# Mutating a minibinder against bacterial chorismate mutase

The target is a bacterial chorismate mutase.

Target sequence: MSVVCRGVRGATTVECDDREEILKATRELLALVIHLNGIHPADVASAIFTTTPDLRAAFPATAARQLGWLDVPLMCSHEIDVPGALGKCIRVLIHWNTTTPQHDIQHVYLKEAQTLRPDKTVLLSSVDMAELNRWIEEQLKAWRG

Starting binder: SEEEALLIQRKRNRFALISYYFKFKDGPGKDSPKYQKLRDQAKELIKNFKDTEEIYKKIDKTLKKMKDAVENP

This is the structural model for those sequences.
Amino acid sequence: MSVVCRGVRGATTVECDDREEILKATRELLALVIHLNGIHPADVASAIFTTTPDLRAAFPATAARQLGWLDVPLMCSHEIDVPGALGKCIRVLIHWNTTTPQHDIQHVYLKEAQTLRPDKTVLLSSVDMAELNRWIEEQLKAWRG
Amino acid sequence: SEEEALLIQRKRNRFALISYYFKFKDGPGKDSPKYQKLRDQAKELIKNFKDTEEIYKKIDKTLKKMKDAVENP
Repeated sequence: MSVVCRGVRGATTVECDDREEILKATRELLALVIHLNGIHPADVASAIFTTTPDLRAAFPATAARQLGWLDVPLMCSHEIDVPGALGKCIRVLIHWNTTTPQHDIQHVYLKEAQTLRPDKTVLLSSVDMAELNRWIEEQLKAWRG
Repeated sequence: SEEEALLIQRKRNRFALISYYFKFKDGPGKDSPKYQKLRDQAKELIKNFKDTEEIYKKIDKTLKKMKDAVENP
């Protein structure tokens, strides 16, 4: 298997346009994507985040840096404002250099964003969320100094 | 600057040590005495972290041993 660049998608929602709520939700989303795929930041070519226009309190890419993605090219943008589309939504597209086949890539959809891909929720039941949250907290401590 | 590069590398090593700790604690090989010894060394450095040159040197040394253990089980 040769190394190729694969796209990895994720999405989640928040209750309100609040900096800490946006960053916490994005950290949870990214931690799951990282864990379920086995992503090492040195293998990430780039990551693009979007928020729906109703979320403006933080750059979601900050959550990636908080989890140790210090050298990964990151970009944030607003999502296309289509009337009737899901609001308060954070999306990510990661370009990952990997030998993992396309059909084995684990995309992650949380909370209300599960409506975007209802077929993707089964894999989350295998995750030890207490341990994932401990990992997140230790990475945050390393970020803070 | 060279000073900024050193600080960034120290931060990278700390992030990596944390990820290796969890890998050794919960992953394949967790019952190996070699992995358990390195896991415990990493745990101590994480819990008792101090922003000192001595601690960063210990982190770097432990991280190198953990990376080697993954490559040579």

All structures here are computer models, and every effect on binding is predicted from them rather than measured.

## F15R

Given F15R, the mutant is expected to bind far more weakly than the starting design, our first baseline. F15, on the binder's first helix, nestles among target L67, G68, L70, Q139, A142 and W143. With arginine there, no reliable bound arrangement emerges. The likely problem is burying a charge in a largely nonpolar pocket.

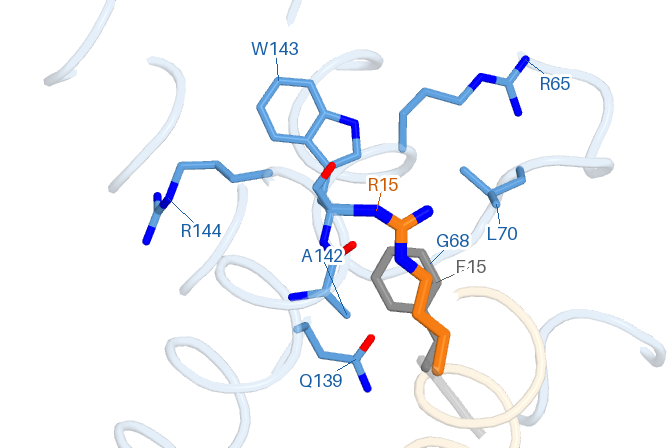
F15R, with the old side chain in gray, the new one in orange, and target residues including L70, A142 and W143 in blue. Only one of the repeated predictions is pictured each time, with dashes for its possible hydrogen bonds; the text counts only contacts that most of the models share.

## R12Y

The R12Y mutant is predicted to lose much of its affinity. Binder R12, also on helix 1, forms a salt bridge with D71 in a target loop. Neutral tyrosine cannot replace that charge pairing, which may be why the mutant cannot be placed convincingly on the target.

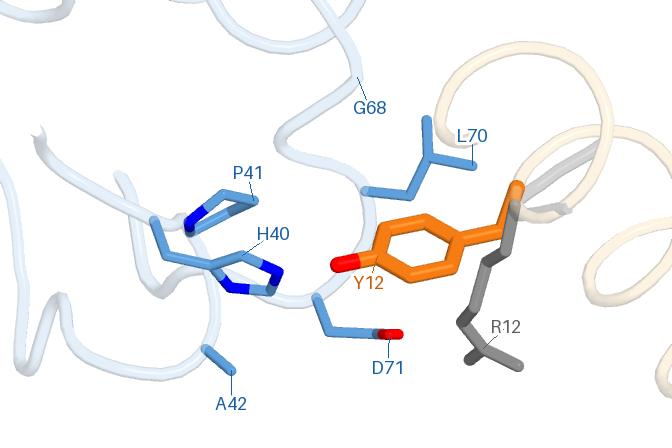
R12Y overlaid on the baseline pose, near target L70 and D71.

## R14E

If the binder takes on R14E, the modelled complex forms far less readily. Binder R14 rests against target A142, while the mutant's position is too uncertain to read contacts from. The A142 contact alone does not explain the loss, though a glutamate might be repelled by target E138, a helical turn from A142.

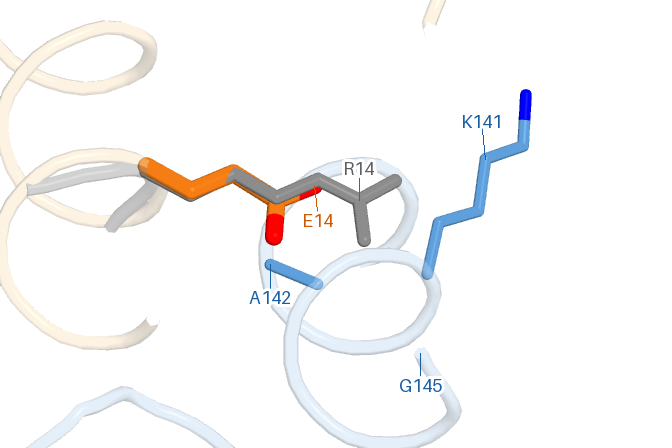
R14E overlaid on the baseline pose, beside target K141, A142 and G145.

## K23S

With K23S, the mutant is expected to far surpass the baseline in binding. Neither lysine nor serine at this helix 1 position keeps a lasting contact with the target, so the effect looks indirect. Binder F24 now meets target H35, and binder D26 no longer sits near the like-charged target E131, although the salt bridge from binder K25 to E131 also goes. The new packing and reduced repulsion may outweigh that loss. K23S becomes the baseline.

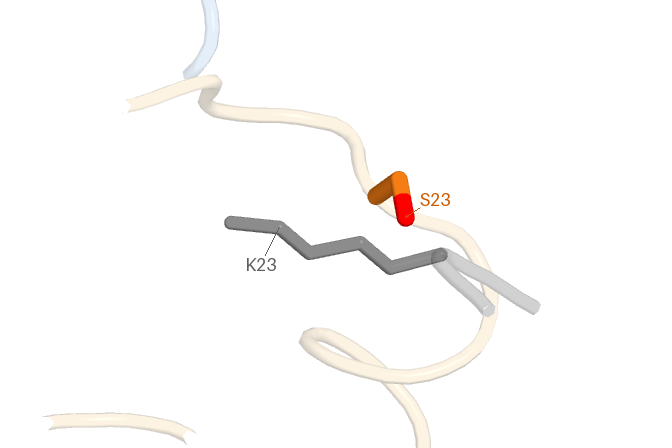
K23S, with no target residue near enough to be drawn.

## F22I

The F22I mutant suffers a large drop in predicted affinity. In the baseline, the binder's F22 ring lies along a target helix, across E131, R134, W135 and E138. Isoleucine gives no dependable model of the complex, perhaps because a smaller, branched side chain covers that surface poorly in this background.

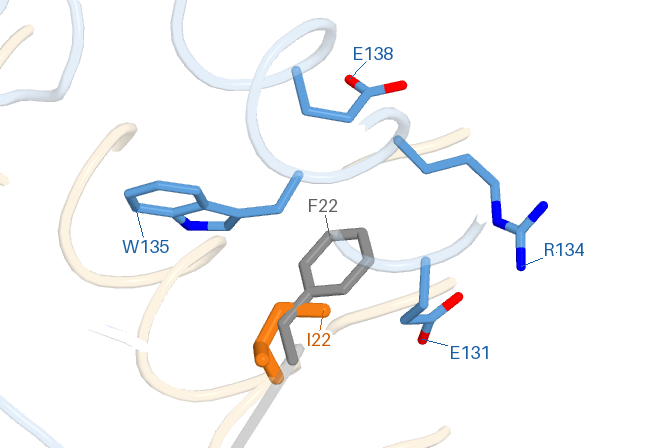
F22I superimposed on the baseline pose, facing target E131, R134, W135 and E138.

## D26N

If the binder carries D26N, its complex is predicted to form much less readily. Binder D26 has no persistent partner, and N26 only grazes target E131. The binder shifts, restoring its K25 salt bridge to E131 but separating its K11 from target L70 and its F24 from target H35. Apparently the shift costs more than it returns, and K23S alone remains the baseline.

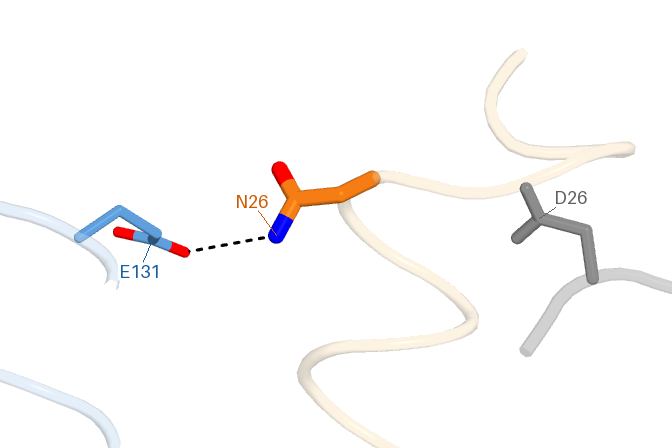
D26N near target E131, with the previous binder overlaid on the new pose.

## F22I and D26N

Given F22I and D26N together, the mutant is expected to bind better than the baseline, even though each mutation alone is strongly unfavorable. The binder settles into a different position. Where its F22 lay across target E131, R134, W135 and E138, I22 contacts I34, H35 and W135. Binder N26 hydrogen-bonds to the target's H35 backbone, whereas D26 had no regular partner.

Further along the helix, binder K11 trades packing against target L70 for W143, binder R12 picks up L70, and binder R14 gains a salt bridge to target E138. Binder S19 loses its hydrogen bond to target W135, and binder F24 leaves H35.

A plausible reading is that this arrangement needs both the isoleucine's fit and the asparagine's hydrogen bond, so single mutants cannot reveal it. The baseline now carries K23S, F22I and D26N.

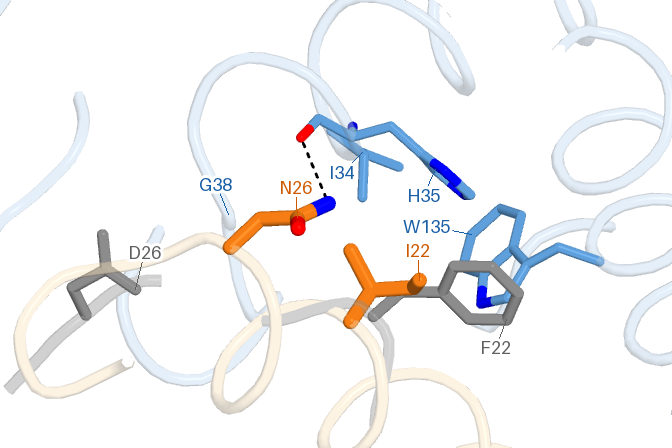
F22I and D26N beside target I34, H35, G38 and W135, with the previous binder overlaid on the new pose.

## S19H and P28L

The S19H/P28L mutant loses a great deal of computed affinity. Binder S19 sits against target H40 and P41 and hydrogen-bonds to Q139. Histidine keeps these, adding contact with W135 and a hydrogen bond to the L67 backbone. In the binder's loop, P28L swaps target W96 for T99, while binder S23 loses touch with target H40.

Extra contacts evidently do not guarantee improvement. Crowding by histidine or loss of the rigid proline could be responsible, but the pair does not tell us which.

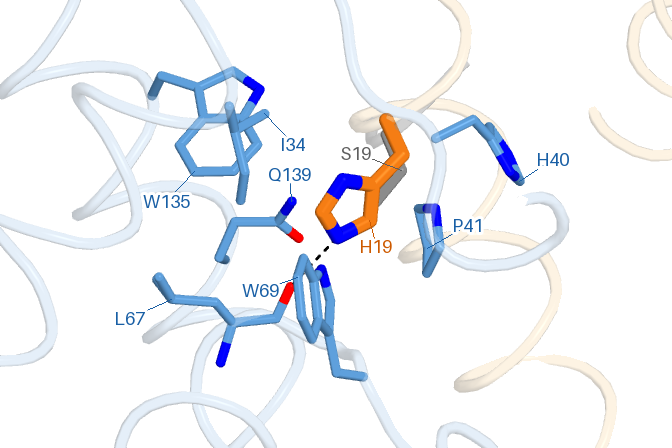
S19H among target H40, P41, L67, W135 and Q139.

## R12F and Y21K

If the binder undergoes R12F and Y21K, the complex is expected to form far less readily. In the baseline, binder R12 leans on target L70 and pairs with D71, and binder Y21 hydrogen-bonds to target E131. Phenylalanine might seem to suit L70, and lysine E131, yet no trustworthy binding mode appears. Losing the salt bridge would fit the R12Y result, though Y21K may contribute too.

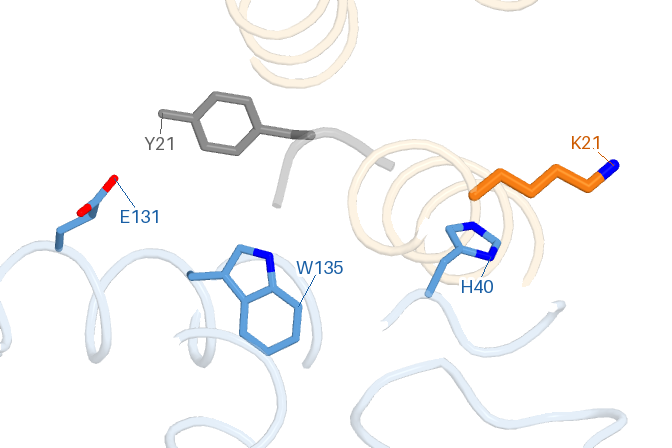
Y21K placed on the baseline pose, with target H40, E131 and W135.

## R14K

With R14K, the mutant is expected to fall far short of the baseline in binding. Binder R14 forms a salt bridge with target E138 and lies against K141 and A142, whereas lysine retains only A142. The charge is unchanged, so arginine's longer reach and broad guanidinium group are probably what matter.

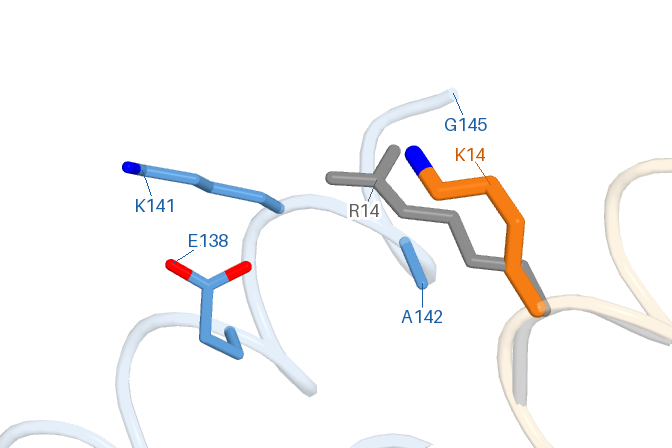
R14K alongside target E138, K141 and A142.

## S19T and Y20T

The S19T/Y20T mutant is predicted to lose affinity sharply. Binder T19 still touches target P41 but gives up serine's H40 contact and Q139 hydrogen bond. Binder T20 stays against H40, as tyrosine did, and adds a hydrogen bond to it. The lost bond, the missing ring, or threonine's modest helix propensity could each play a part.

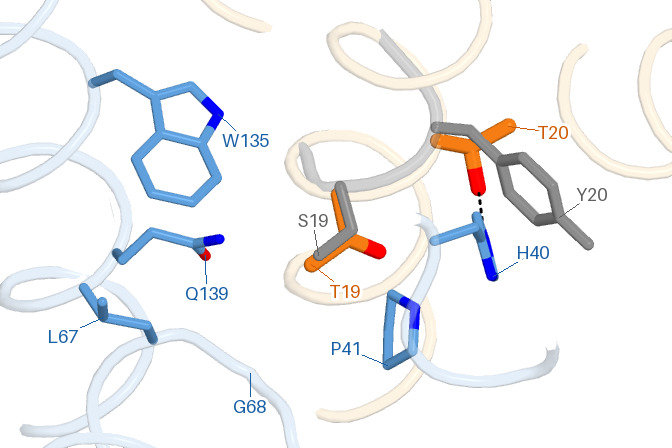
S19T and Y20T, with target residues including H40, P41 and Q139.

## I46V

If the binder takes on I46V, the modelled complex forms about as readily as before. This residue sits on the binder's second helix, and either side chain reaches target E138, so isoleucine's extra carbon seems dispensable. With no clear gain, the baseline keeps I46.

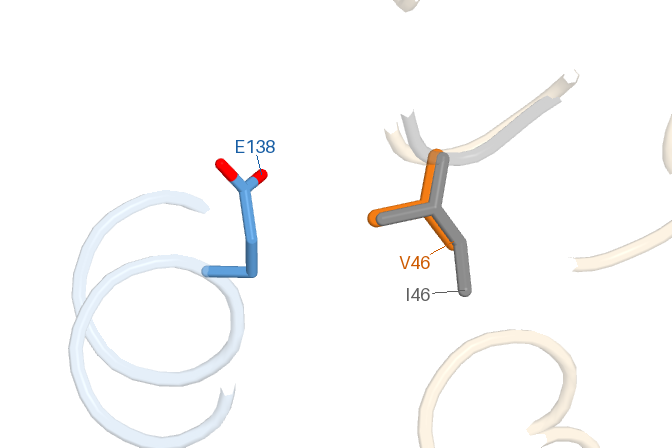
I46V next to target E138.

## P28A

Given P28A, the mutant is expected to bind less well than the baseline. The binder's loop proline rests on W96 in a target strand, while alanine merely brushes T99. Proline rings often sit well against aromatic side chains, and they also stiffen loops. Leucine at this position loses W96 too, which supports the idea that this contact is useful.

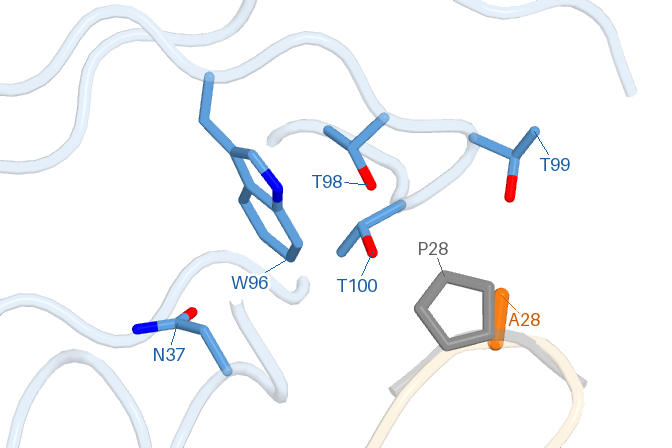
P28A near target N37, W96, T98, T99 and T100.

## R12N

The R12N mutant shows a steep fall in predicted affinity. The binder's arginine engages target L70 and D71, but with asparagine the complex has no well-defined geometry. Tyrosine, phenylalanine and asparagine all lack a positive charge, which points to the D71 salt bridge as the common loss.

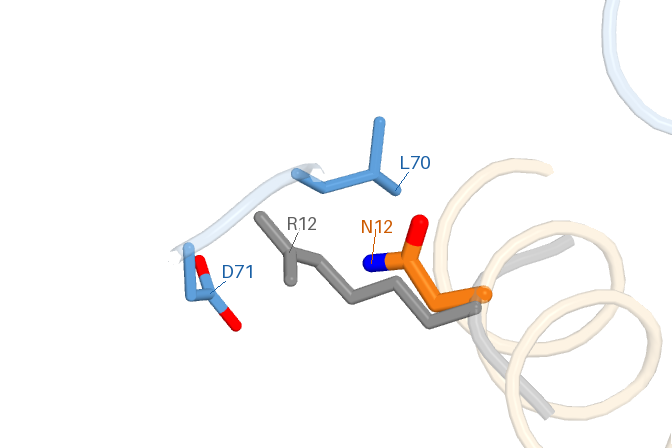
R12N superimposed on the baseline pose, by target L70 and D71.

## F15W and N26Q

If the binder carries F15W and N26Q, its complex is predicted to form much less readily. Both mutations enlarge an interface residue: binder F15 in the target pocket around L67, L70 and W143, and binder N26 at the target's H35 backbone. The mutant's contacts cannot be assigned reliably. Tryptophan may overfill the pocket, glutamine may misplace its amide, or both.

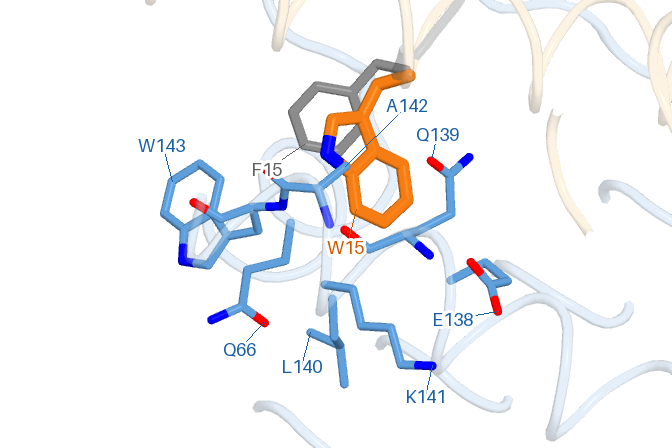
F15W overlaid on the baseline pose, among target residues including Q139, A142 and W143.

## R14W and F15L

With R14W and F15L, the mutant is expected to trail the baseline in binding by a wide margin. No credible docked arrangement is found. Tryptophan cannot reproduce binder R14's salt bridge to target E138, and leucine probably fills the pocket around binder F15 less completely. Neither mutation is tested alone, so their shares are unknown.

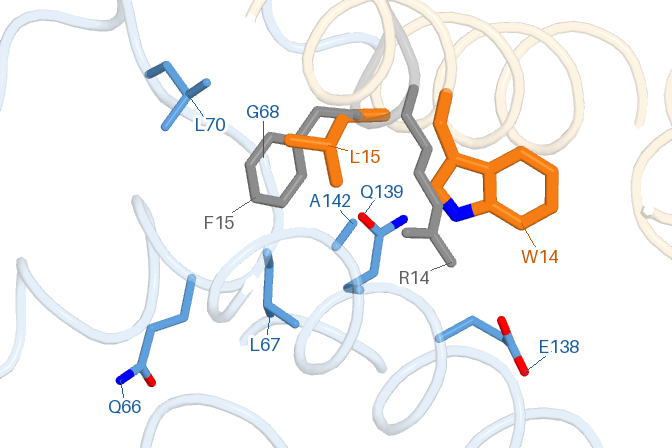
R14W and F15L placed on the baseline pose, with target L67, L70, E138, Q139 and A142.

## What this target wants from a binder

The best design overall carries F22I, K23S and D26N. It is predicted to bind far better than the starting design, and its interface is modelled with confidence.

Final sequence: SEEEALLIQRKRNRFALISYYISFKNGPGKDSPKYQKLRDQAKELIKNFKDTEEIYKKIDKTLKKMKDAVENP

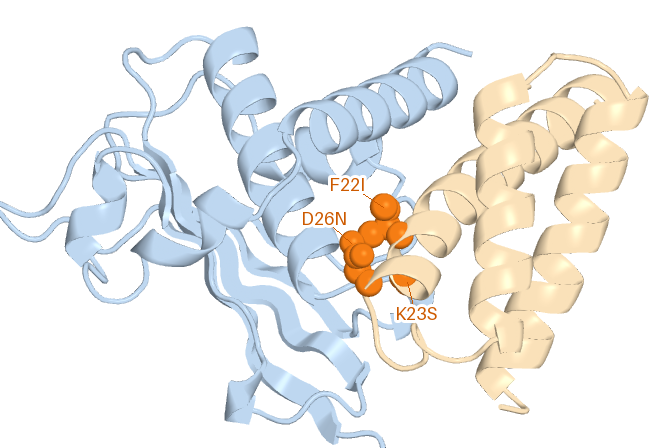
The whole final complex, with the target in pale blue, the binder in pale orange, and the side chains changed from the start as orange spheres.

The predictions favor an interface carried by the binder's first helix. At one end, they favor phenylalanine at position 15, in the target pocket lined by L67, L70, A142 and W143. Arginines at binder positions 12 and 14 pair with target D71 and E138. In the middle, a small polar residue, binder S19, hydrogen-bonds to target Q139 while binder Y20 meets target H40, although neither is tested alone. Binder Y21 and K25 offer target E131 a hydrogen bond and a positive charge.

At the other end, the predictions favor binder I22 and N26 as a pair: a branched hydrophobic side chain against target I34, H35 and W135, and an amide for the H35 backbone. They also prefer serine over lysine at binder position 23, and proline at 28 against target W96. Binder position 46 accepts isoleucine or valine.

The changes they disfavor are removing the positive charge at binder position 12, replacing R14 even with lysine, putting a charge at 15, and introducing either F22I or D26N without the other. Resizing F15 also looks risky, though that evidence comes only from double mutants.